Student: The target is the nitrogen regulatory IIA protein from Bordetella: MGKIADLLKDQDVLIDLDVPDKDALFDVASQGLANGCQISAQNILAALTRRERLGPTALGQEVAVPHASVEGLDGIHVLYARLKQPCFFDGATGMPVMHALFLIVPMPANQTHLDMLAEVARLFSQPDFQKALRRAESPAGIRQAFQAYCERSPADIGQAAVRAR

The starting minibinder is: MSLAEEMAKFLKFVAENPERFNASVGAKILLLAEIVDFILENKLETEKIKKIFKKTMKAAFEQPSKMMEYLDELREEVRKAMEEKEKQ

The predicted pose of the binder on its target:
């Protein structure tokens, strides 16, 4: 099982979130992330906002991966939001965002940070993953999509079977 | 050209051409940018790392299916360089 799938709990999944813009999205996500750790929502928001200013985390095709290292954080925390309305992220893509995967890691950033982003890259390399996220009707369905598409590990050499669920 | 300058030029091109890249390639470009930042912060730039970086960047245009292989290769070289630095 992949690290993201293990970290994502039902309370870390927001479905059909109605926010007017990126600032509101980051506010809601920071509050959700703060519930899972001992870091204030304000400090999480500041870290995410600072990282976003260095370069946008929108990947195109309605997906963004806002992420940051956070001082004093005890471990890796994730939050997934599927939006009710498109949220426009400023920057290079010019594309609306409907799916946001938030990732915060302990400061300083290290090899674990790169390993988590590599897992994200592997997830979105799979052609039906985004479709599975759009089709899910519950937090459990979202978590099942992450589980099904995270079952491949970098150590698996060949053709690992991907379950349809 | 330094690794930093090449990455900045590449990111500018990506920003100016958003329709050429989908979420799959976008995630790999984001990973590449974070690897470069890690290399620069830890002073790990080598000729071998620069060669792998250039292959990865070229693959984004020509063979996106090979990008993940090169990104894994790059992460492994960075891991080895960090381990050697930490032993000293």
């Amino acid at each position: 099982m992949g690290k993201i799938a293990d970290l994502l709990k039902d309370q870390d999944v927001l479905i059909d979130l109605d926010v007017p813009d990126k600032d509101a999205l980051f506010d809601v996500a920071s509050q959700g992330l703060a519930n899972g750790c001992q870091i204030s929502a304000q400090n999480i928001l500041a870290a995410l906002t600072r990282r976003e200013r260095l370069g946008p985390t929108a990947l195109g095709q309605e997906v963004a991966v806002p992420h940051a290292s956070v001082e004093g954080l005890d471990g890796i925390h994730v939050l997934y939001a599927r939006l009710k309305q498109p949220c426009f992220f400023d920057g290079a893509t010019g594309m609306p965002v409907m799916h946001a995967l938030f990732l915060i890691v302990p400061m300083p950033a290290n090899q674990t940070h790169l390993d988590m982003l590599a897992e994200v890259a592997r997830l979105f390399s799979q052609p039906d993953f985004q479709k599975a996220l759009r089709r899910a009707e519950s937090p459990a369905g979202i978590r099942q999509a992450f589980q099904a598409y995270c079952e491949r590990s970098p150590a698996d050499i060949g053709q690992a079977a991907v379950r349809a669920r | 050209m330094s690794l930093a300058e090449e990455m900045a030029k590449f990111l500018k091109f990506v920003a100016e051409n958003p329709e050429r890249f989908n979420a799959s390639v976008g995630a790999k470009i984001l990973l590449l940018a974070e690897i470069v930042d890690f290399i620069l912060e830890n002073k790990l730039e080598t000729e071998k790392i620069k060669k792998i970086f250039k292959k990865t960047m070229k693959a984004a245009f020509e063979q996106p299916s090979k990008m993940m292989e090169y990104l894994d290769e790059l992460r492994e070289e960075v891991r080895k360089a960090m381990e050697e630095k930490e032993k000293q």

Tutor: All structures here, and the effects of every sequence change, are inferred from computer predictions rather than measured.

Student: The first step is I35T, in the binder's second helix, where I35 rests against target L114. Would predicted binding be better or worse?

Tutor: Neither, it should be similar. Threonine still reaches L114, so a smaller branched side chain seems sufficient. The working design keeps I35.

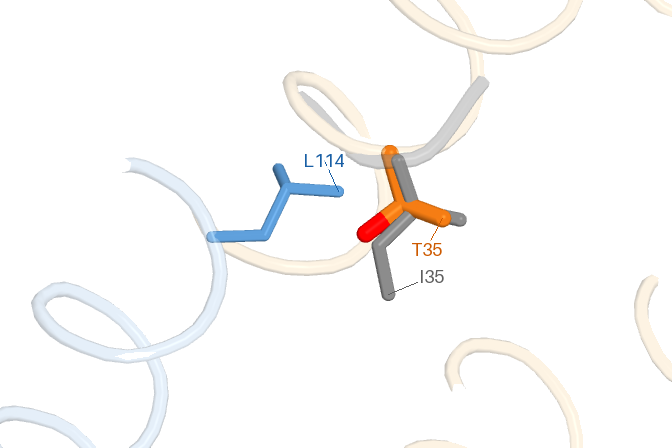
I35T beside L114, with the old side chain gray, the new one orange and target residues blue. Here and below, any dashes link polar atoms that lie close in one sampled model; the text follows the consensus of the predictions, so the two can differ.

Student: Next is L30I/F38Y/R79L. In helix 2, L30 touches target L59 and H67, and F38 touches N110 and L114; in helix 4, R79 pairs with target D115. Is modelled binding worse or better?

Tutor: Worse, so we discard them. I30 trades H67 for T57, Y38 keeps the same partners, and L79 meets Q111 without a salt bridge. No single replacement can be blamed.

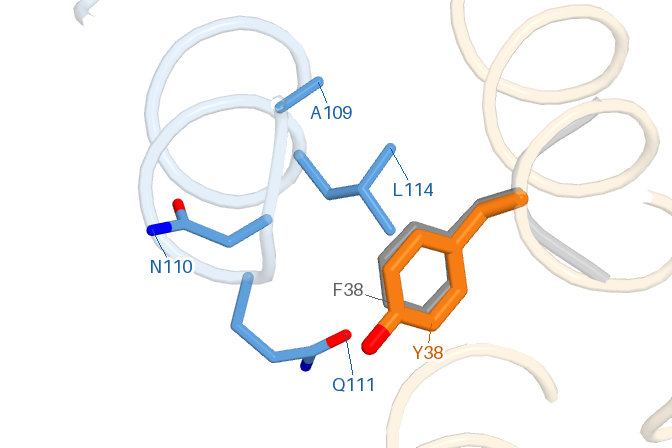
F38Y with target A109, N110, Q111 and L114.

Student: K28, in helix 2, hydrogen-bonds to target S125. Before I order K28H, is it expected to hurt binding?

Tutor: Yes, predicted binding suffers. Histidine only grazes target A121 and S125, probably lacking lysine's reach. K28 stays.

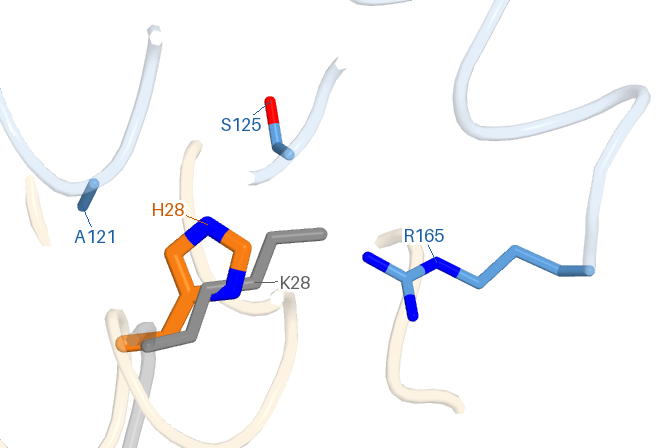
K28H with target A121, S125 and R165.

Student: R75, in helix 4, forms a salt bridge with target D115 and touches A118, near the like-charged R122. With only R75Y, would predicted binding stay the same?

Tutor: No, it would fall sharply. Tyrosine hydrogen-bonds to target D115 and the Q111 backbone, but the salt bridge goes, and binder E34 and M68 lose some packing. New hydrogen bonds apparently cannot compensate, so R75 remains.

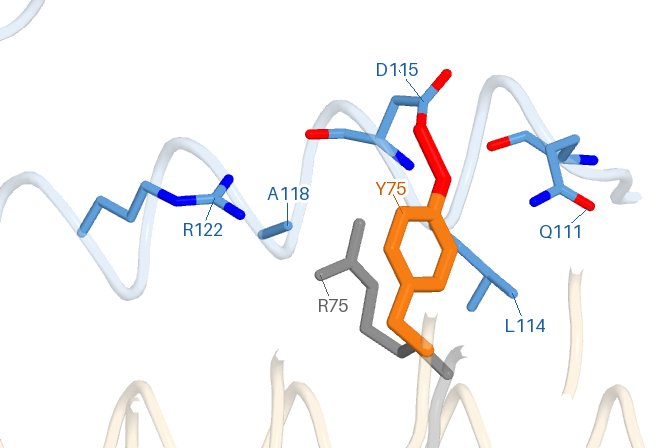
R75Y with target Q111, L114, D115, A118 and R122.

Student: S24, early in helix 2, just brushes target F124 and S125. Would the binder do better or worse after S24G?

Tutor: Better, the prediction says. G24 makes a backbone-to-backbone hydrogen bond with F124, probably because losing the side chain lets the chains approach. S24G joins the working design.

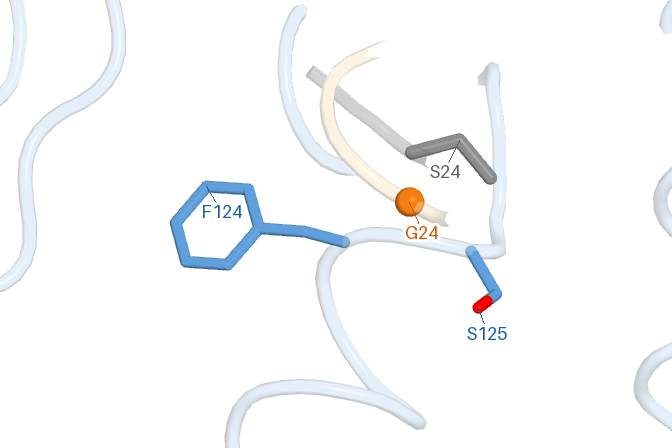
S24G with target F124 and S125.

Student: Now L31M/R75Q/R79L. L31, in helix 2, sits against target L114, L117 and A118; R75 pairs with D115, and R79 now grazes Q111. Is computed binding worse or better?

Tutor: Worse, and none is kept. M31 retains its partners, Q75 trades the salt bridge for a hydrogen bond to target Q111, and L79 has no lasting contact. Binder G24 and K28 also lose their hydrogen bonds, so the damage may be distributed.

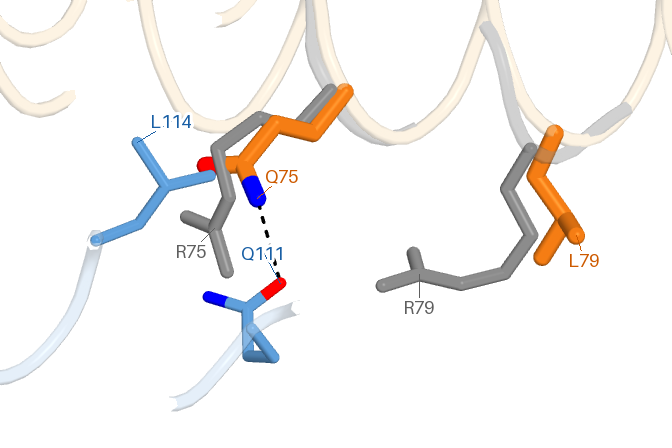
R75Q/R79L near target Q111 and L114, with the old binder overlaid on the new pose.

Student: Does G24R/I35R hurt predicted binding? G24 bonds to the backbone of target F124, and I35 touches L114.

Tutor: Yes, badly, and we drop both. The binder cannot be placed reliably, so there are no contacts to interpret. Arginine may crowd position 24 or suit the greasy L114 poorly.

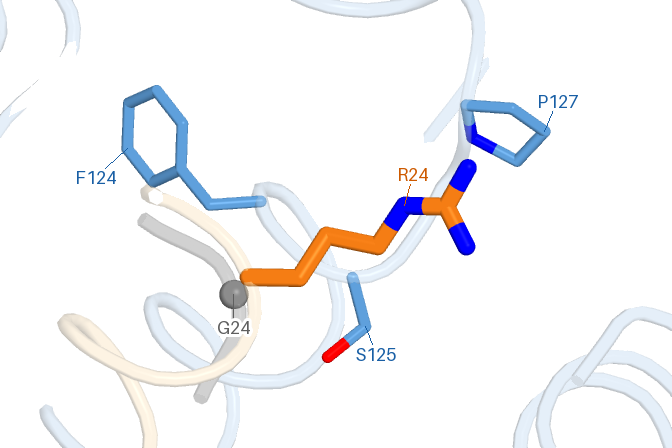
G24R with target F124, S125 and P127.

Student: P18, in helix 1, has no stable target contact, while F38 touches target N110 and L114. With P18R/F38Y, would modelled binding remain the same?

Tutor: No, it would increase. R18 lies against target M95, and Y38 adds Q111. Either could help by widening the interface, and both enter the working design.

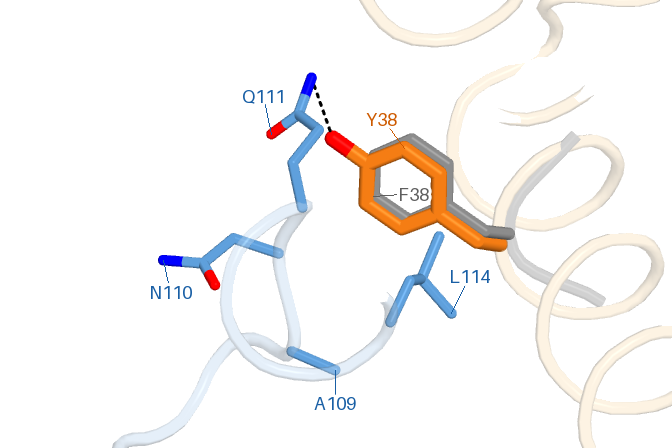
F38Y with target A109, N110, Q111 and L114.

Student: With Y38 touching target N110, Q111 and L114, would predicted binding be better or worse after Y38L?

Tutor: Worse, apparently. Leucine keeps N110 and L114 but misses Q111, suggesting that a large ring covers this patch better. Y38 stays.

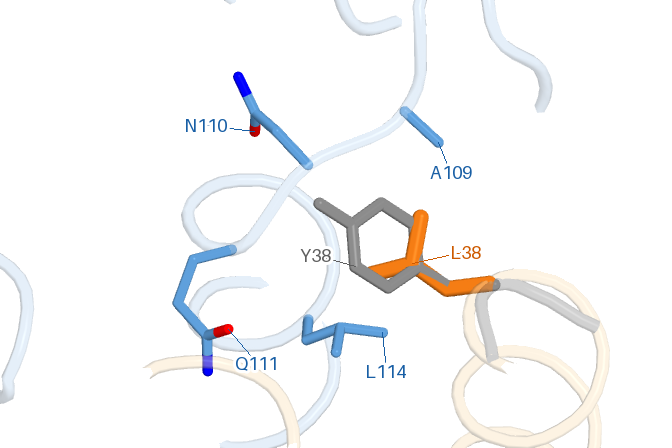
Y38L with target A109, N110, Q111 and L114.

Student: L31 nestles among target L114, L117 and A118. Is expected binding worse or better with L31M alone?

Tutor: Much worse. Methionine loses L114, and binder M68 and R75 shed contacts too. Leucine's branched shape may help seat both binder helices, so we retain it.

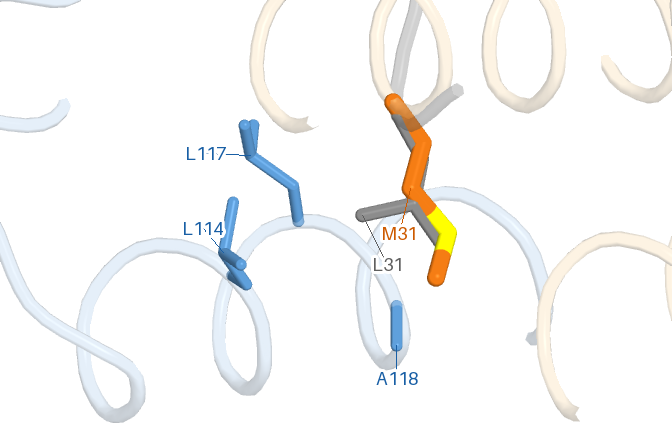
L31M with target L114, L117 and A118.

Student: M7 and F13, in helix 1, and L40, in helix 2, make no consistent target contact. Before ordering M7K/F13E/L40V, should I expect binding to suffer?

Tutor: No, the combination is actually predicted to help, and the working design takes all three. The new residues make no consistent contact either, so contacts don't explain the gain.

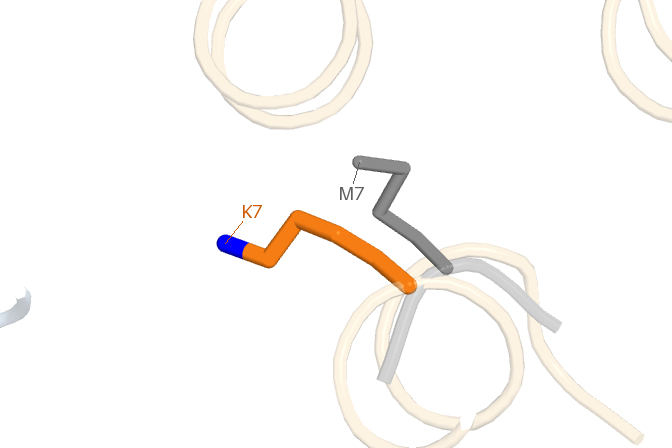
M7K, with no target residue near enough to draw.

Student: I35 touches target L114, and Y38 touches N110, Q111 and L114. With I35H/Y38F, would computed binding hold steady?

Tutor: No, it would decrease, so neither is adopted. H35 still meets L114, but F38 misses Q111 and binder R75 loses target A118. The missing hydroxyl or the polar histidine could be responsible.

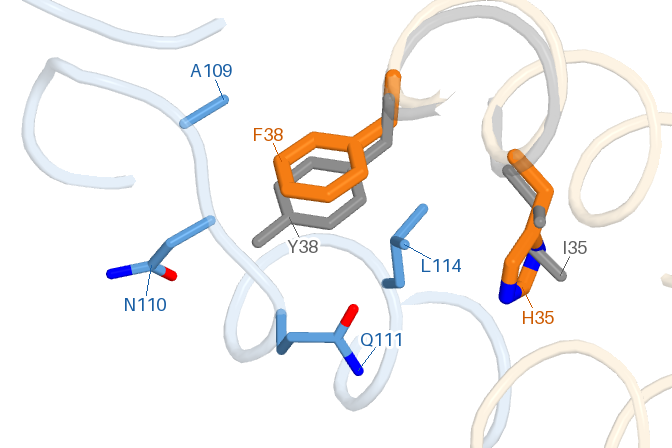
I35H/Y38F with target A109, N110, Q111 and L114.

Student: Would predicted binding be better or worse after I35N/R79S? I35 leans on target L114, and R79 on Q111.

Tutor: Worse, and we leave both out. N35 keeps L114 and S79 hydrogen-bonds to Q111, but binder M68 loses target A121 and R75 loses A118. Helix 4 may sit less snugly, though either replacement could cause that.

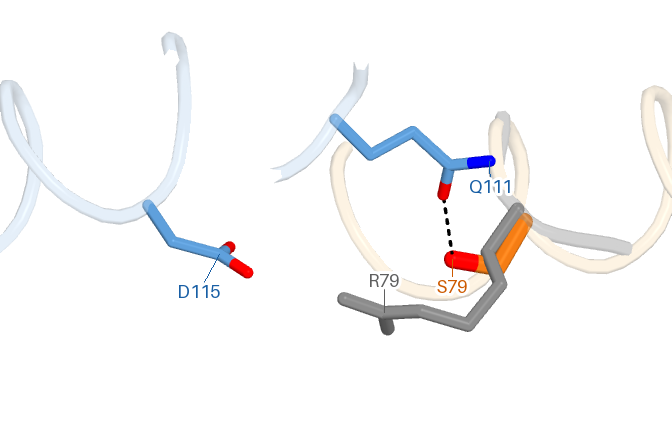
R79S with target Q111 and D115.

Student: R18 lies against target M95. Is modelled binding worse or better with R18K?

Tutor: Neither; it is about unchanged. Lysine hydrogen-bonds to target T93 instead, so the M95 contact looks replaceable. The working design retains R18.

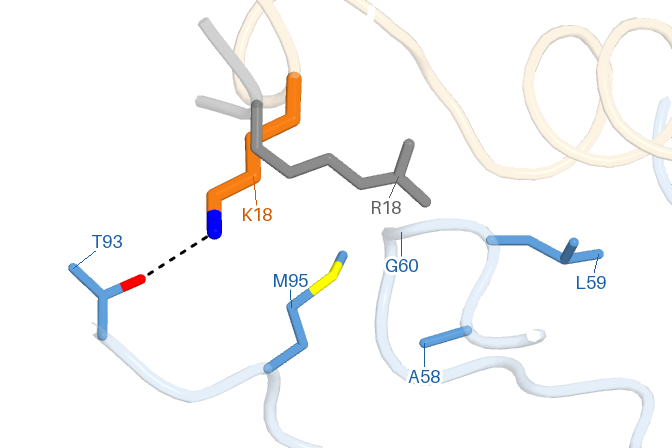
R18K with target A58, L59, G60, T93 and M95.

Student: A23, in helix 2, touches target V63 and bonds through its backbone to Q61; D72, in helix 4, pairs with target R122. Would A23R/D72E hurt predicted binding?

Tutor: Yes, severely, so both are rejected. E72 preserves the salt bridge. R23 reaches target Q130 and the P127 backbone, but the backbone bonds at binder positions 23 and 24 disappear. Crowding by arginine is plausible, though not isolated here.

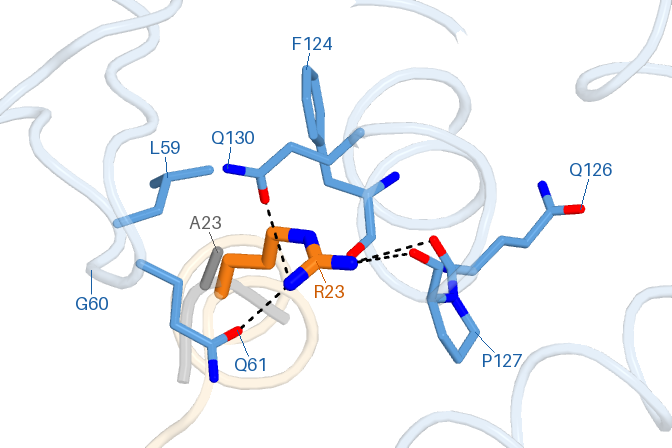
A23R with target L59, G60, Q61, F124, Q126, P127 and Q130.

Student: L31 contacts target L114, L117 and A118. If L31F were the only difference, would expected binding be the same?

Tutor: No, it would drop steeply. Phenylalanine touches the same residues, while binder Y38 shifts from target Q111 to A109. As with methionine, being hydrophobic seems insufficient without the matching shape. L31 stays.

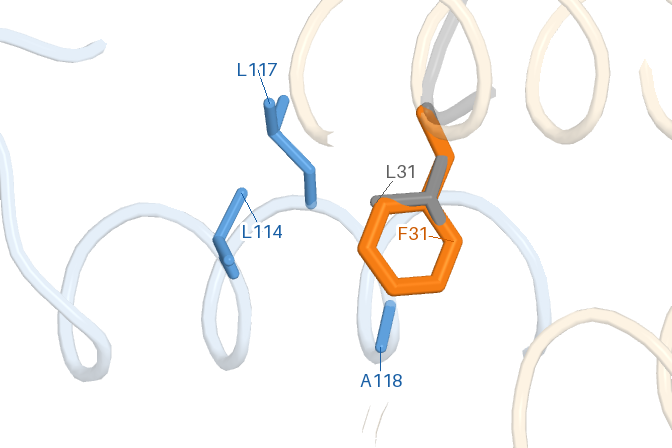
L31F with target L114, L117 and A118.

Student: D72 forms a salt bridge with target R122. Would predicted binding be better or worse after D72T?

Tutor: Worse. Neutral threonine hardly reaches R122, and the lost charge pairing is the likely cost. We keep D72.

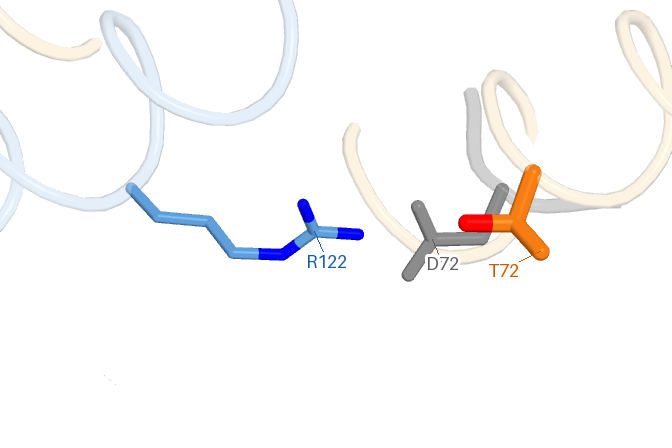
D72T with target R122.

Student: Which design is best overall?

Tutor: The one carrying M7K/F13E/P18R/S24G/F38Y/L40V, which has a confidently modelled interface and is predicted to bind far better than the start: MSLAEEKAKFLKEVAENRERFNAGVGAKILLLAEIVDYIVENKLETEKIKKIFKKTMKAAFEQPSKMMEYLDELREEVRKAMEEKEKQ

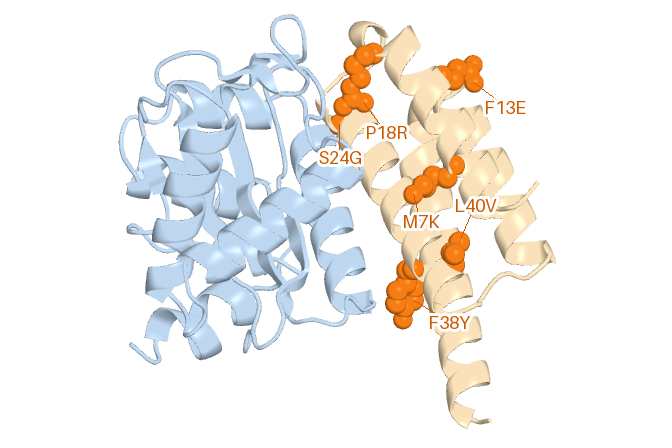
The final complex, with the target pale blue, the binder pale orange and side chains differing from the start as orange spheres.

Student: What does this target want from a binder?

Tutor: The predictions favor binder helices 2 and 4 fitted closely against the target's helical stretch from Q111 to S125. At the center, binder position 31 prefers leucine against target L114, L117 and A118. Position 35 accepts isoleucine or threonine, and tyrosine at 38 covers target N110, Q111 and L114. Small residues suit 23 and 24, especially glycine at 24, where the backbones meet.

Around that core, they favor K28 reaching target S125, an acid at 72 facing target R122, and arginine at 75 facing target D115. Position 18 takes arginine or lysine. Binder E34 pairs with target R51 and H67, and M68 covers A118, A121 and R122, though neither is tested by replacement.

They argue against methionine or phenylalanine at 31, leucine at 38, histidine at 28 and, less certainly, bulk at 23 or 24. Above all, avoid trading the salt bridges at 72 and 75 for neutral contacts, or assuming that touching the same target residues means fitting equally well.